Replacements in a minibinder against a Microvirga aerophila anti-sigma factor

Target, the anti-sigma factor or possibly one domain of it: MLGFLLGWSVRNFDIPPLGASAQVRALKHDATSAHRLLAAGGLASAFLTAEEAQLQRWVQRRVGGSFKIPDLSEFGMRFMGGQILPYKQDNAVALLLYRDDKGGRVTVYLRAGEHGQTRLHSARLDDTLVFYWLDSRCGYVVAAAPDLERLSNIAKAVYDYFERPSDDGARL

Starting binder: QNFTREDRRIIRESYRLIERVKDPRLKRELRHALREIIREQRESGSGSSFALRLLKFIIIPALQNQ

Predicted starting complex, target first:
């Protein structure tokens, strides 16, 4: 009898064999790759030049709802720039880069057109630590060098920003 | 591995442009990032690579306009 498959699936927060596992793997992989390129010194200011208002309008048109660049200044992180790229048909990726005074970098990756509902999770992919989640609108990743305590605090703030109930004051 | 013809072009052009970067620290960082992207693409086996699109649409034009 194959009862072990059913028990194993339930107990290990089993990832369904279709869709969700591959979706999450691709989300983490793509965001990590983007972080490595954007975190390379010197290129961010030349590349991430979307005006903040334009960036917000682009994201809103593609994912709906209100979108504002998360303010991470309480963590010593200054917004360095962002960009919108097409991702598959009619979908978009938003890339945001932040930097502190010591040259530490954090990227925030939003991918429209993916659907799910998870809590905030973390994973380490070699030299990159990521925090990620899905909601009904997007997949989200916050990535940086591995400093778990600091990145968890930053990622929680980003998570709370995007997952707060939509009232008029919180997102505008 | 299973890179498309377009992916191979993007990778070759990226290496070519990175080698012309004057700042040696930036050059090393970009080489490392590109190598890691290639390794992850091979190991994952999945076809989609957002990082290659980032190279194509953003990094390569930025380096060309130096």
């Amino acid at each position: 009898m194959l009862g072990f498959l059913l028990g194993w699936s339930v107990r290990n927060f089993d990832i369904p064999p279709l869709g969700a596992s591959a979706q999450v793997r691709a989300l983490k992989h793509d965001a990590t790759s983007a972080h490595r390129l954007l975190a390379a010194g010197g290129l961010a200011s030349a590349f991430l030049t979307a005006e903040e208002a334009q960036l917000q309008r682009w994201v809103q048109r593609r994912v709906g709802g209100s979108f504002k660049i998360p303010d991470l200044s309480e963590f010593g992180m200054r917004f360095m720039g962002g960009q919108i790229l097409p991702y598959k048909q009619d979908n978009a990726v938003a890339l945001l880069l932040y930097r502190d005074d010591k040259g530490g970098r954090v990227t925030v990756y939003l991918r429209a057109g993916e659907h799910g509902q998870t809590r905030l999770h973390s994973a380490r992919l070699d030299d990159t630590l990521v925090f990620y989640w899905l909601d009904s609108r997007c997949g989200y990743v916050v990535a940086a060098a591995p400093d778990l305590e600091r990145l968890s605090n930053i990622a929680k703030a980003v998570y709370d920003y995007f997952e707060r109930p939509s009232d008029d004051g919180a997102r505008l | 591995q299973n890179f498309t013809r377009e992916d191979r072009r993007i990778i070759r052009e990226s290496y070519r442009l990175i080698e012309r970067v004057k700042d040696p620290r930036l050059k090393r960082e970009l080489r490392h990032a590109l190598r890691e992207i290639i390794r992850e693409q091979r190991e994952s086996g999945s076809g989609s690579s957002f990082a290659l699109r980032l190279l194509k649409f953003i990094i390569i034009p930025a380096l060309q306009n130096q």

Every structure and binding outcome here is a computational prediction, not a measurement.

1. Q: Is the R53Y variant predicted to lose affinity for the target? A: No, predicted affinity is preserved. In the binder's third helix, R53 hydrogen-bonds to the backbone of target P86, while tyrosine rests against target Y87 instead. A polar contact seems to be traded evenly for an aromatic one. The starting binder remains the running best.

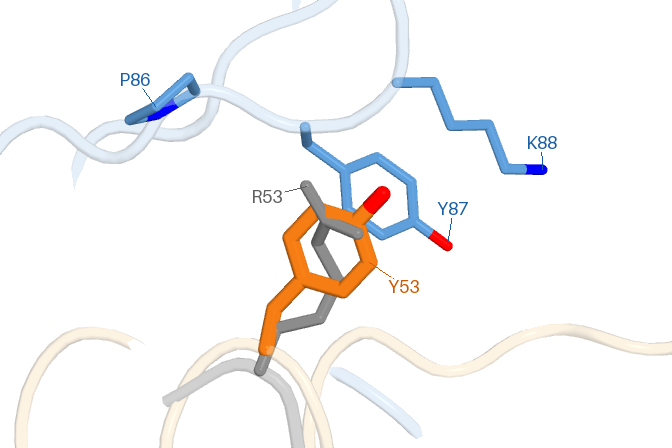
R53Y beside target P86, Y87 and K88, with the old side chain gray, the new one orange and target residues blue. The close-ups each come from a single predicted structure, whose polar contacts are dashed; the description keeps to bonds found in a majority of the models.

2. Q: Would the P61V variant be a stronger or a weaker candidate for binding? A: Much stronger, the predictions suggest. P61, in the third helix, has no lasting target contact, and valine only grazes target A46 and T49. The pose shifts, however: binder S46 and S48 gain hydrogen bonds to target H29 and D30, respectively, and binder L54 reaches target L95. Binder I37 leaves target L37, and binder E40 and R53 lose their hydrogen bonds. Proline disrupts backbone hydrogen bonding, so removing it may let the helix settle better. This variant becomes the running best.

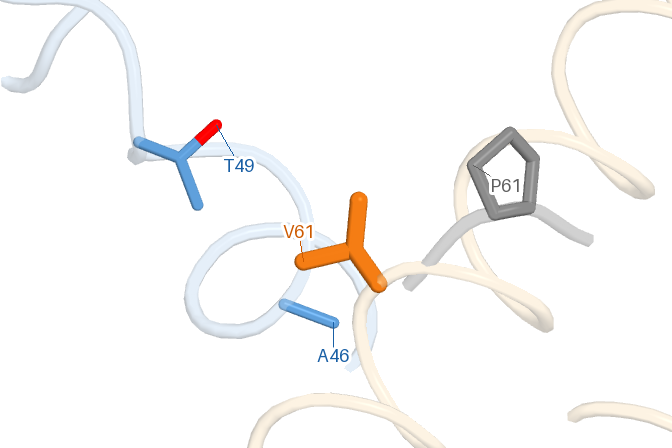
P61V near target A46 and T49, with the old binder laid onto the new pose.

3. Q: How does L30M+F50P+I58H alter the way the binder recognises the target? A: Predicted recognition worsens sharply, and no reliable binding arrangement emerges. In the running best, second-helix L30 and third-helix I58 both lie against target L43, while third-helix F50 nestles among target D30, A34, L85, V93 and Y109. Proline probably cannot fill that largely hydrophobic pocket, and histidine is more polar than isoleucine, but the effects cannot be separated. The variant is dropped.

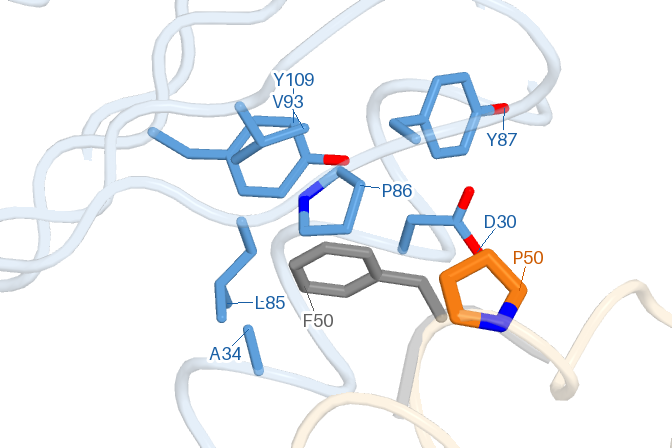
F50P among target D30, A34, L85, Y87, V93 and Y109, with the variant laid onto the earlier design's pose.

4. Q: Does A33L+E40R+L54R compromise recognition of the target? A: Yes, severely in the prediction, which cannot place the binder with confidence. Beforehand, second-helix A33 brushes target L37 and L43, E40 forms a salt bridge with target R36, and third-helix L54 sits among target A34, L37, F47, L85 and L95. Arginine at 54 would bury a charge in a greasy patch, arginine at 40 would face a like charge, and leucine at 33 might crowd. Any could contribute, and none is kept.

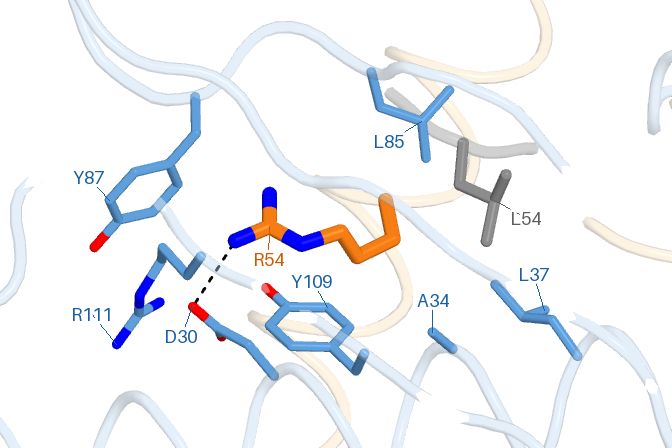
L54R with target A34, L37, L85 and neighbouring residues.

5. Q: Can you tell me how binding shifts, if at all, with L30M+F50L+L55A? A: Predicted binding shifts far downward, again without a trustworthy pose. Leucine at binder position 50 stays hydrophobic but lacks the broad ring that fills the pocket. Alanine shortens third-helix L55, which leans on target L37, and methionine replaces the binder's L30 beside target L43. Lost hydrophobic bulk is a plausible cause, though L30M also recurs from variant 3 and cannot be cleared. The running best stands.

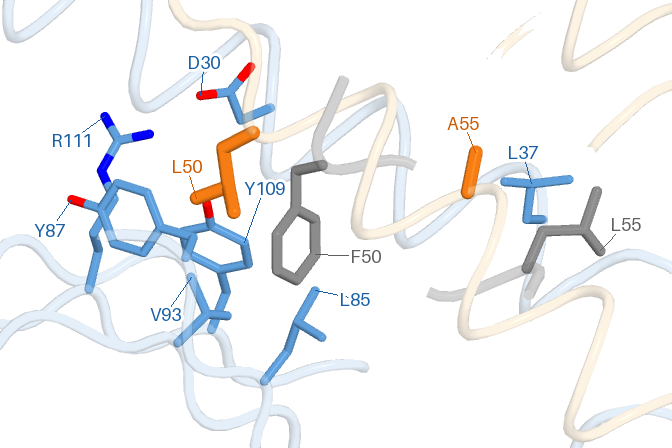
F50L and L55A with target D30, L37, L85, V93, Y109 and neighbouring residues.

6. Q: Is the S46V variant expected to keep, gain or lose binding? A: It is expected to keep it. Binder S46, in the loop between the second and third helices, hydrogen-bonds through its backbone to target H29. Valine lies against that histidine instead, apparently an even exchange, and is not adopted here.

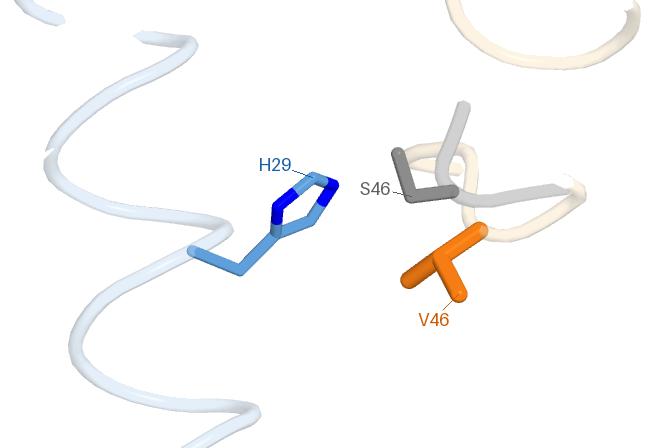
S46V beside target H29.

7. Q: Does the L30F variant lose affinity for the target? A: No, modelled affinity holds. Leucine and phenylalanine at this second-helix position both meet target L43. The larger ring finds no new partner, which may be why it adds nothing. The binder keeps L30.

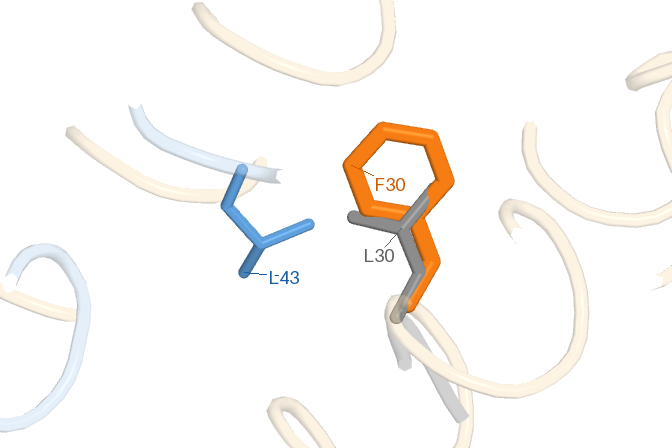
L30F beside target L43.

8. Q: Would A51T+L55I+I58W make a stronger or a weaker candidate? A: Far weaker, by prediction. All lie in the third helix. A51 only skims target S33 and L37, whereas threonine hydrogen-bonds to S33. Tryptophan at 58 extends from target L43 to L37, L38 and F47. Yet isoleucine at 55 loses its hold on target L37, binder L30 leaves target L43, and the hydrogen bonds from binder E29 and S46 to target G42 and H29 vanish. The added bulk may push neighbours away. The variant is discarded.

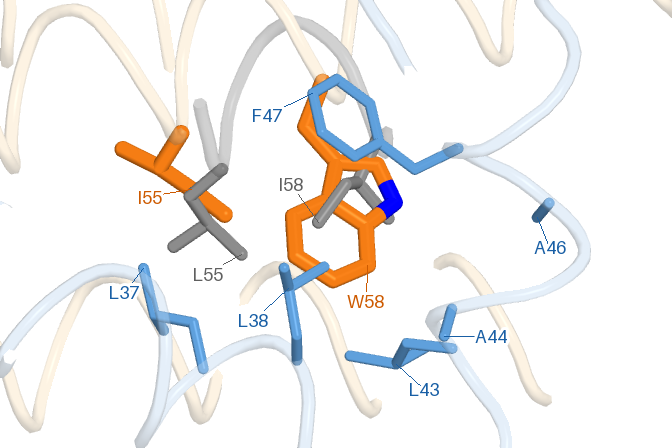
I58W and L55I with target L37, L38, L43, A44, A46 and F47.

9. Q: How does S48H+A51I+I58L change recognition of the target? A: Predicted recognition worsens. Histidine at loop position 48 gives up serine's hydrogen bond to target D30 and only brushes target H29. Isoleucine at 51 presses more fully on target S33 and L37, and leucine at 58 swaps target L43 for L37, L38 and F47. Meanwhile, binder E40 loses its salt bridge, S46 its hydrogen bond, and L54 its contact with target F47. The new packing apparently does not repay these losses, and the running best stays.

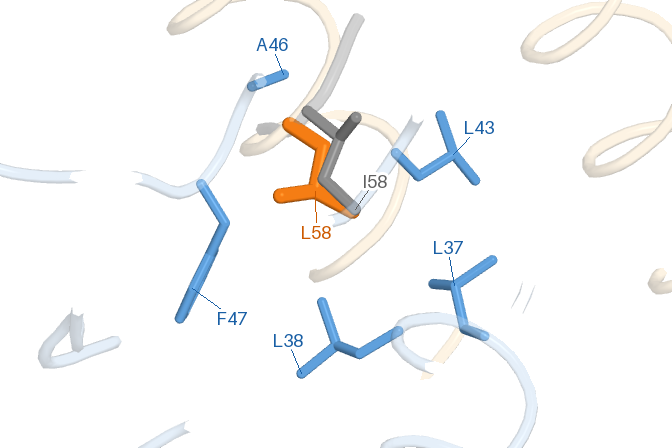
I58L with target L37, L38, L43, A46 and F47.

10. Q: Does A51G+F57R+I58M compromise recognition? A: No, predicted recognition improves. In the third helix, glycine at 51 skims target S33 and L37 as alanine does. Arginine at 57 keeps phenylalanine's contact with target L85 and trades Q83 for P86. Methionine at 58 retains target L43 and adds L37 and F47. Binder I37 also regains target L37, though binder S46 loses its hydrogen bond. A flexible methionine beside a small residue at 51 may fit without crowding, but no replacement can be credited alone. Together they form the new running best.

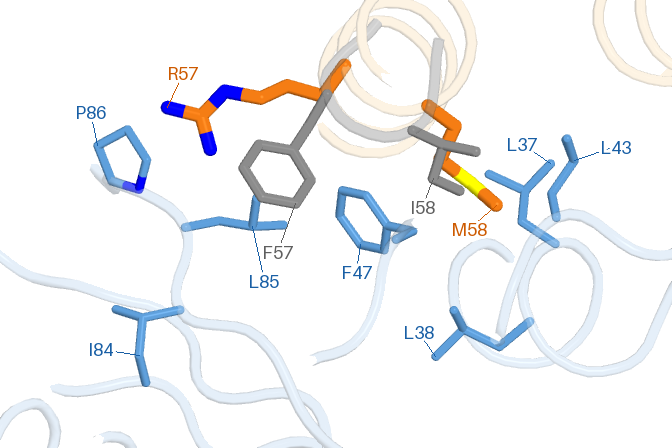
I58M and F57R with target L37, L38, L43, F47, I84, L85 and P86.

11. Q: Which way does binding shift, if at all, with I37L+V61I+N65V? A: Downward, in the prediction. Leucine at second-helix position 37 meets target L37 just as isoleucine does. In the third helix, V61 now rests on target A46 and F47, but isoleucine keeps only A46, and valine at 65 loses asparagine's faint touch on that alanine. Binder R57 also leaves target P86. This end of the helix seems to fit less snugly, and the variant is set aside.

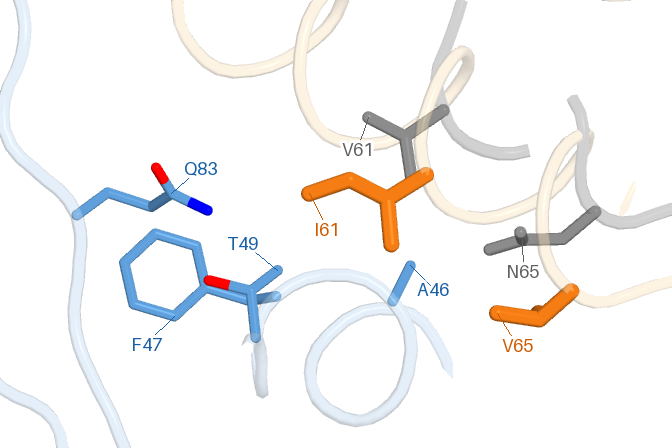
V61I and N65V with target A46, F47, T49 and Q83.

12. Q: Should we expect the L55N variant to keep, gain or lose binding? A: It is predicted to lose some. Both side chains at this third-helix position touch target L37, so the contacts alone do not explain the drop. A polar amide is probably a poorer partner for that leucine, and asparagine favours helices less. The binder keeps L55.

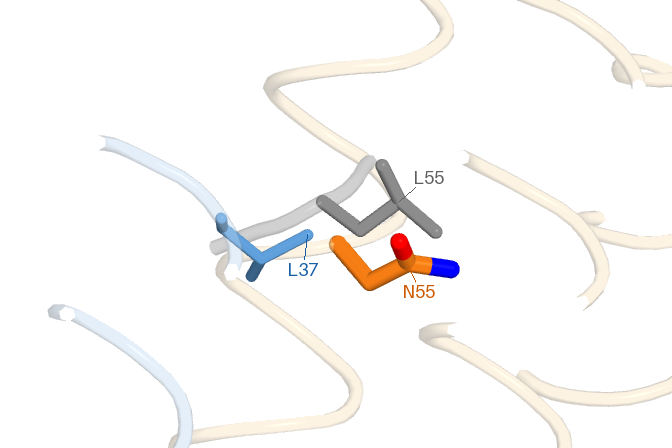
L55N beside target L37.

13. Q: Does the L54A variant lose affinity for the target? A: Yes, predicted affinity falls. Binder L54 reaches from the third helix to target A34, L37, F47 and L95, while alanine only grazes target L37 and L85. It probably leaves a hollow that a new hydrogen bond, from binder N65 to the backbone of target A46, cannot offset. L54 stays.

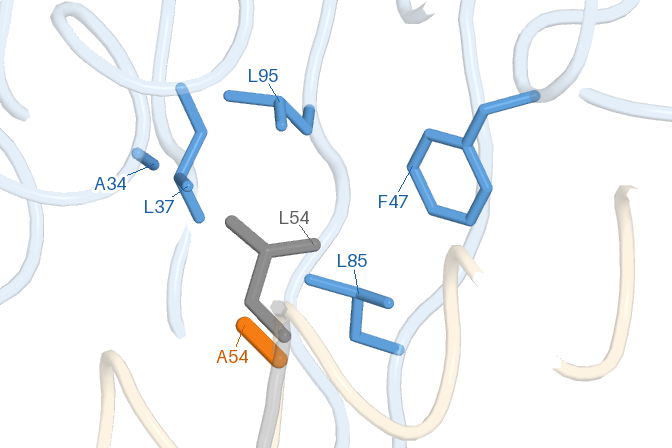
L54A among target A34, L37, F47, L85 and L95.

14. Q: Would S46V, made on the present running best, give a stronger or a weaker candidate? A: Stronger, according to the prediction. The loop serine now merely lies against target H29, while valine covers both H29 and target A26. Unlike in variant 6, there is no hydrogen bond to give up, which may explain why the same replacement now pays. It is carried forward.

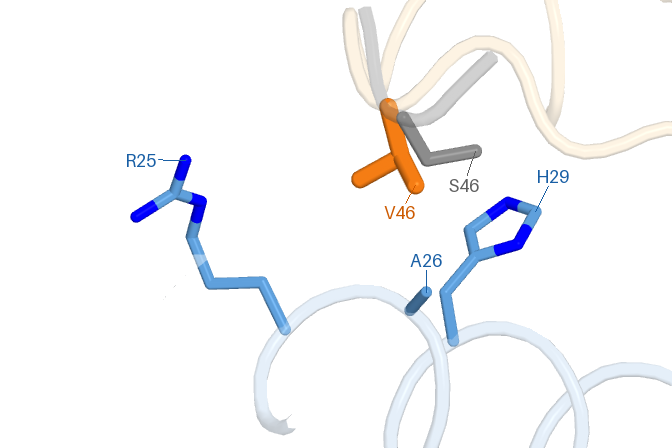
S46V with target R25, A26 and H29.

15. Q: How does E29Q alter recognition of the target? A: Predicted recognition is essentially unchanged. Second-helix E29 hydrogen-bonds to the backbone of G42 in a target loop, whereas glutamine only brushes target G41 and L43. That bond seems to contribute little, perhaps because water competes for it. The running best retains E29.

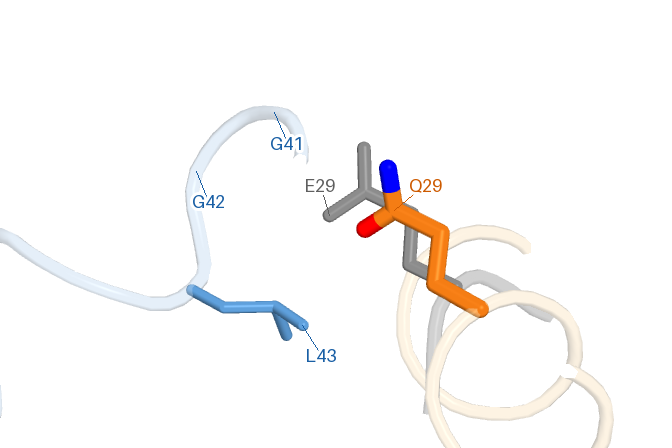
E29Q near target G41, G42 and L43.

16. Q: Does E40A+G45D+G47N compromise recognition of the target? A: No, modelled recognition improves. Alanine at second-helix position 40 gives up a hydrogen bond to target S33 and a salt bridge with target R36, and only skims target H29 and R36. Neither loop glycine has a steady partner; aspartate at 45 just grazes target R25, and asparagine at 47 stays free. Elsewhere, binder I37 gains target S33, and binder R39 forms a salt bridge with target D126. The helix may seat better or the loop may stiffen, but the cause is not isolated. This becomes the running best.

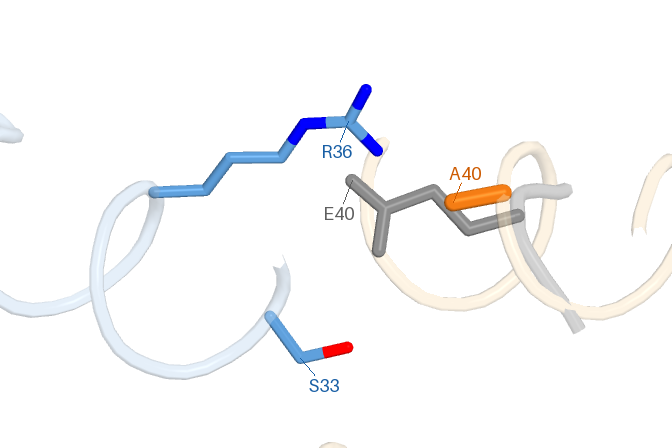
E40A beside target S33 and R36.

17. Q: Could you tell me how binding shifts, if at all, with L30F on this running best? A: Predicted binding does not appreciably shift. Phenylalanine again takes over leucine's contact with target L43. Binder L26 gains target L43 and binder M58 gains target A44, but binder I37 loses target S33. The changes seem to cancel, and L30 stays.

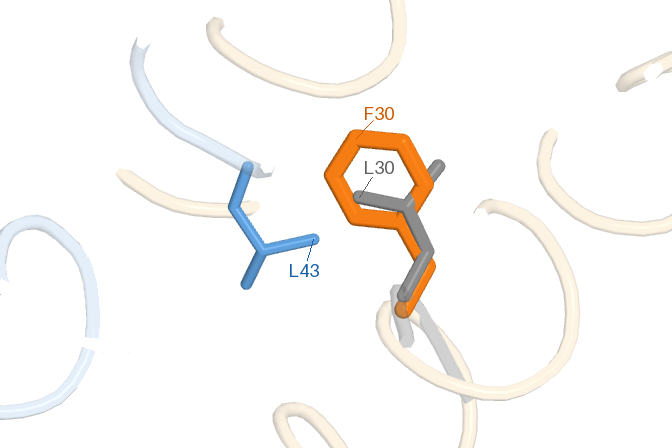
L30F next to target L43.

The best design overall is variant 16, which carries E40A+G45D+S46V+G47N+A51G+F57R+I58M+P61V and is predicted to bind far better than the starting binder.

Its sequence: QNFTREDRRIIRESYRLIERVKDPRLKRELRHALREIIRAQRESDVNSSFGLRLLKRMIIVALQNQ

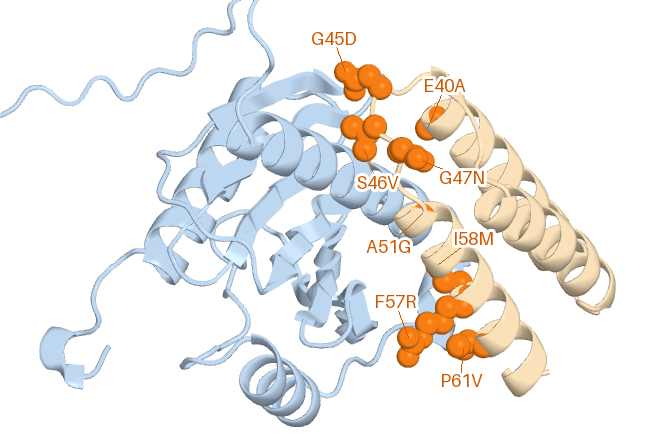
The final complex, with the target pale blue, the binder pale orange and side chains that differ from the start as orange spheres.

What does this target want from a binder? The predictions favour an unbroken third helix laying hydrophobic side chains across the target's helices and strands. Binder F50 occupies the pocket of target D30, L85, V93 and Y109, and its ring seems worth keeping, although it is only replaced alongside other residues. Single replacements support leucine at 54, against target A34, L37, F47 and L95, and at 55, against target L37. They also support valine over proline at 61, beside target A46 and F47. Methionine at 58, spanning target L37, L43 and F47, is favoured as a set with glycine at 51 and arginine at 57.

Around this core, the predictions favour valine at binder position 46, against target A26 and H29, and accept leucine or phenylalanine at 30, against target L43. The best design also pairs binder S48 with target D30 and binder R39 with target D126, while the polar contacts of binder E29 and E40 appear dispensable. The things to avoid are proline at 61, a small or charged residue at 54, a polar one at 55 and, less certainly, added bulk at 51 and 58, where new contacts come with losses elsewhere.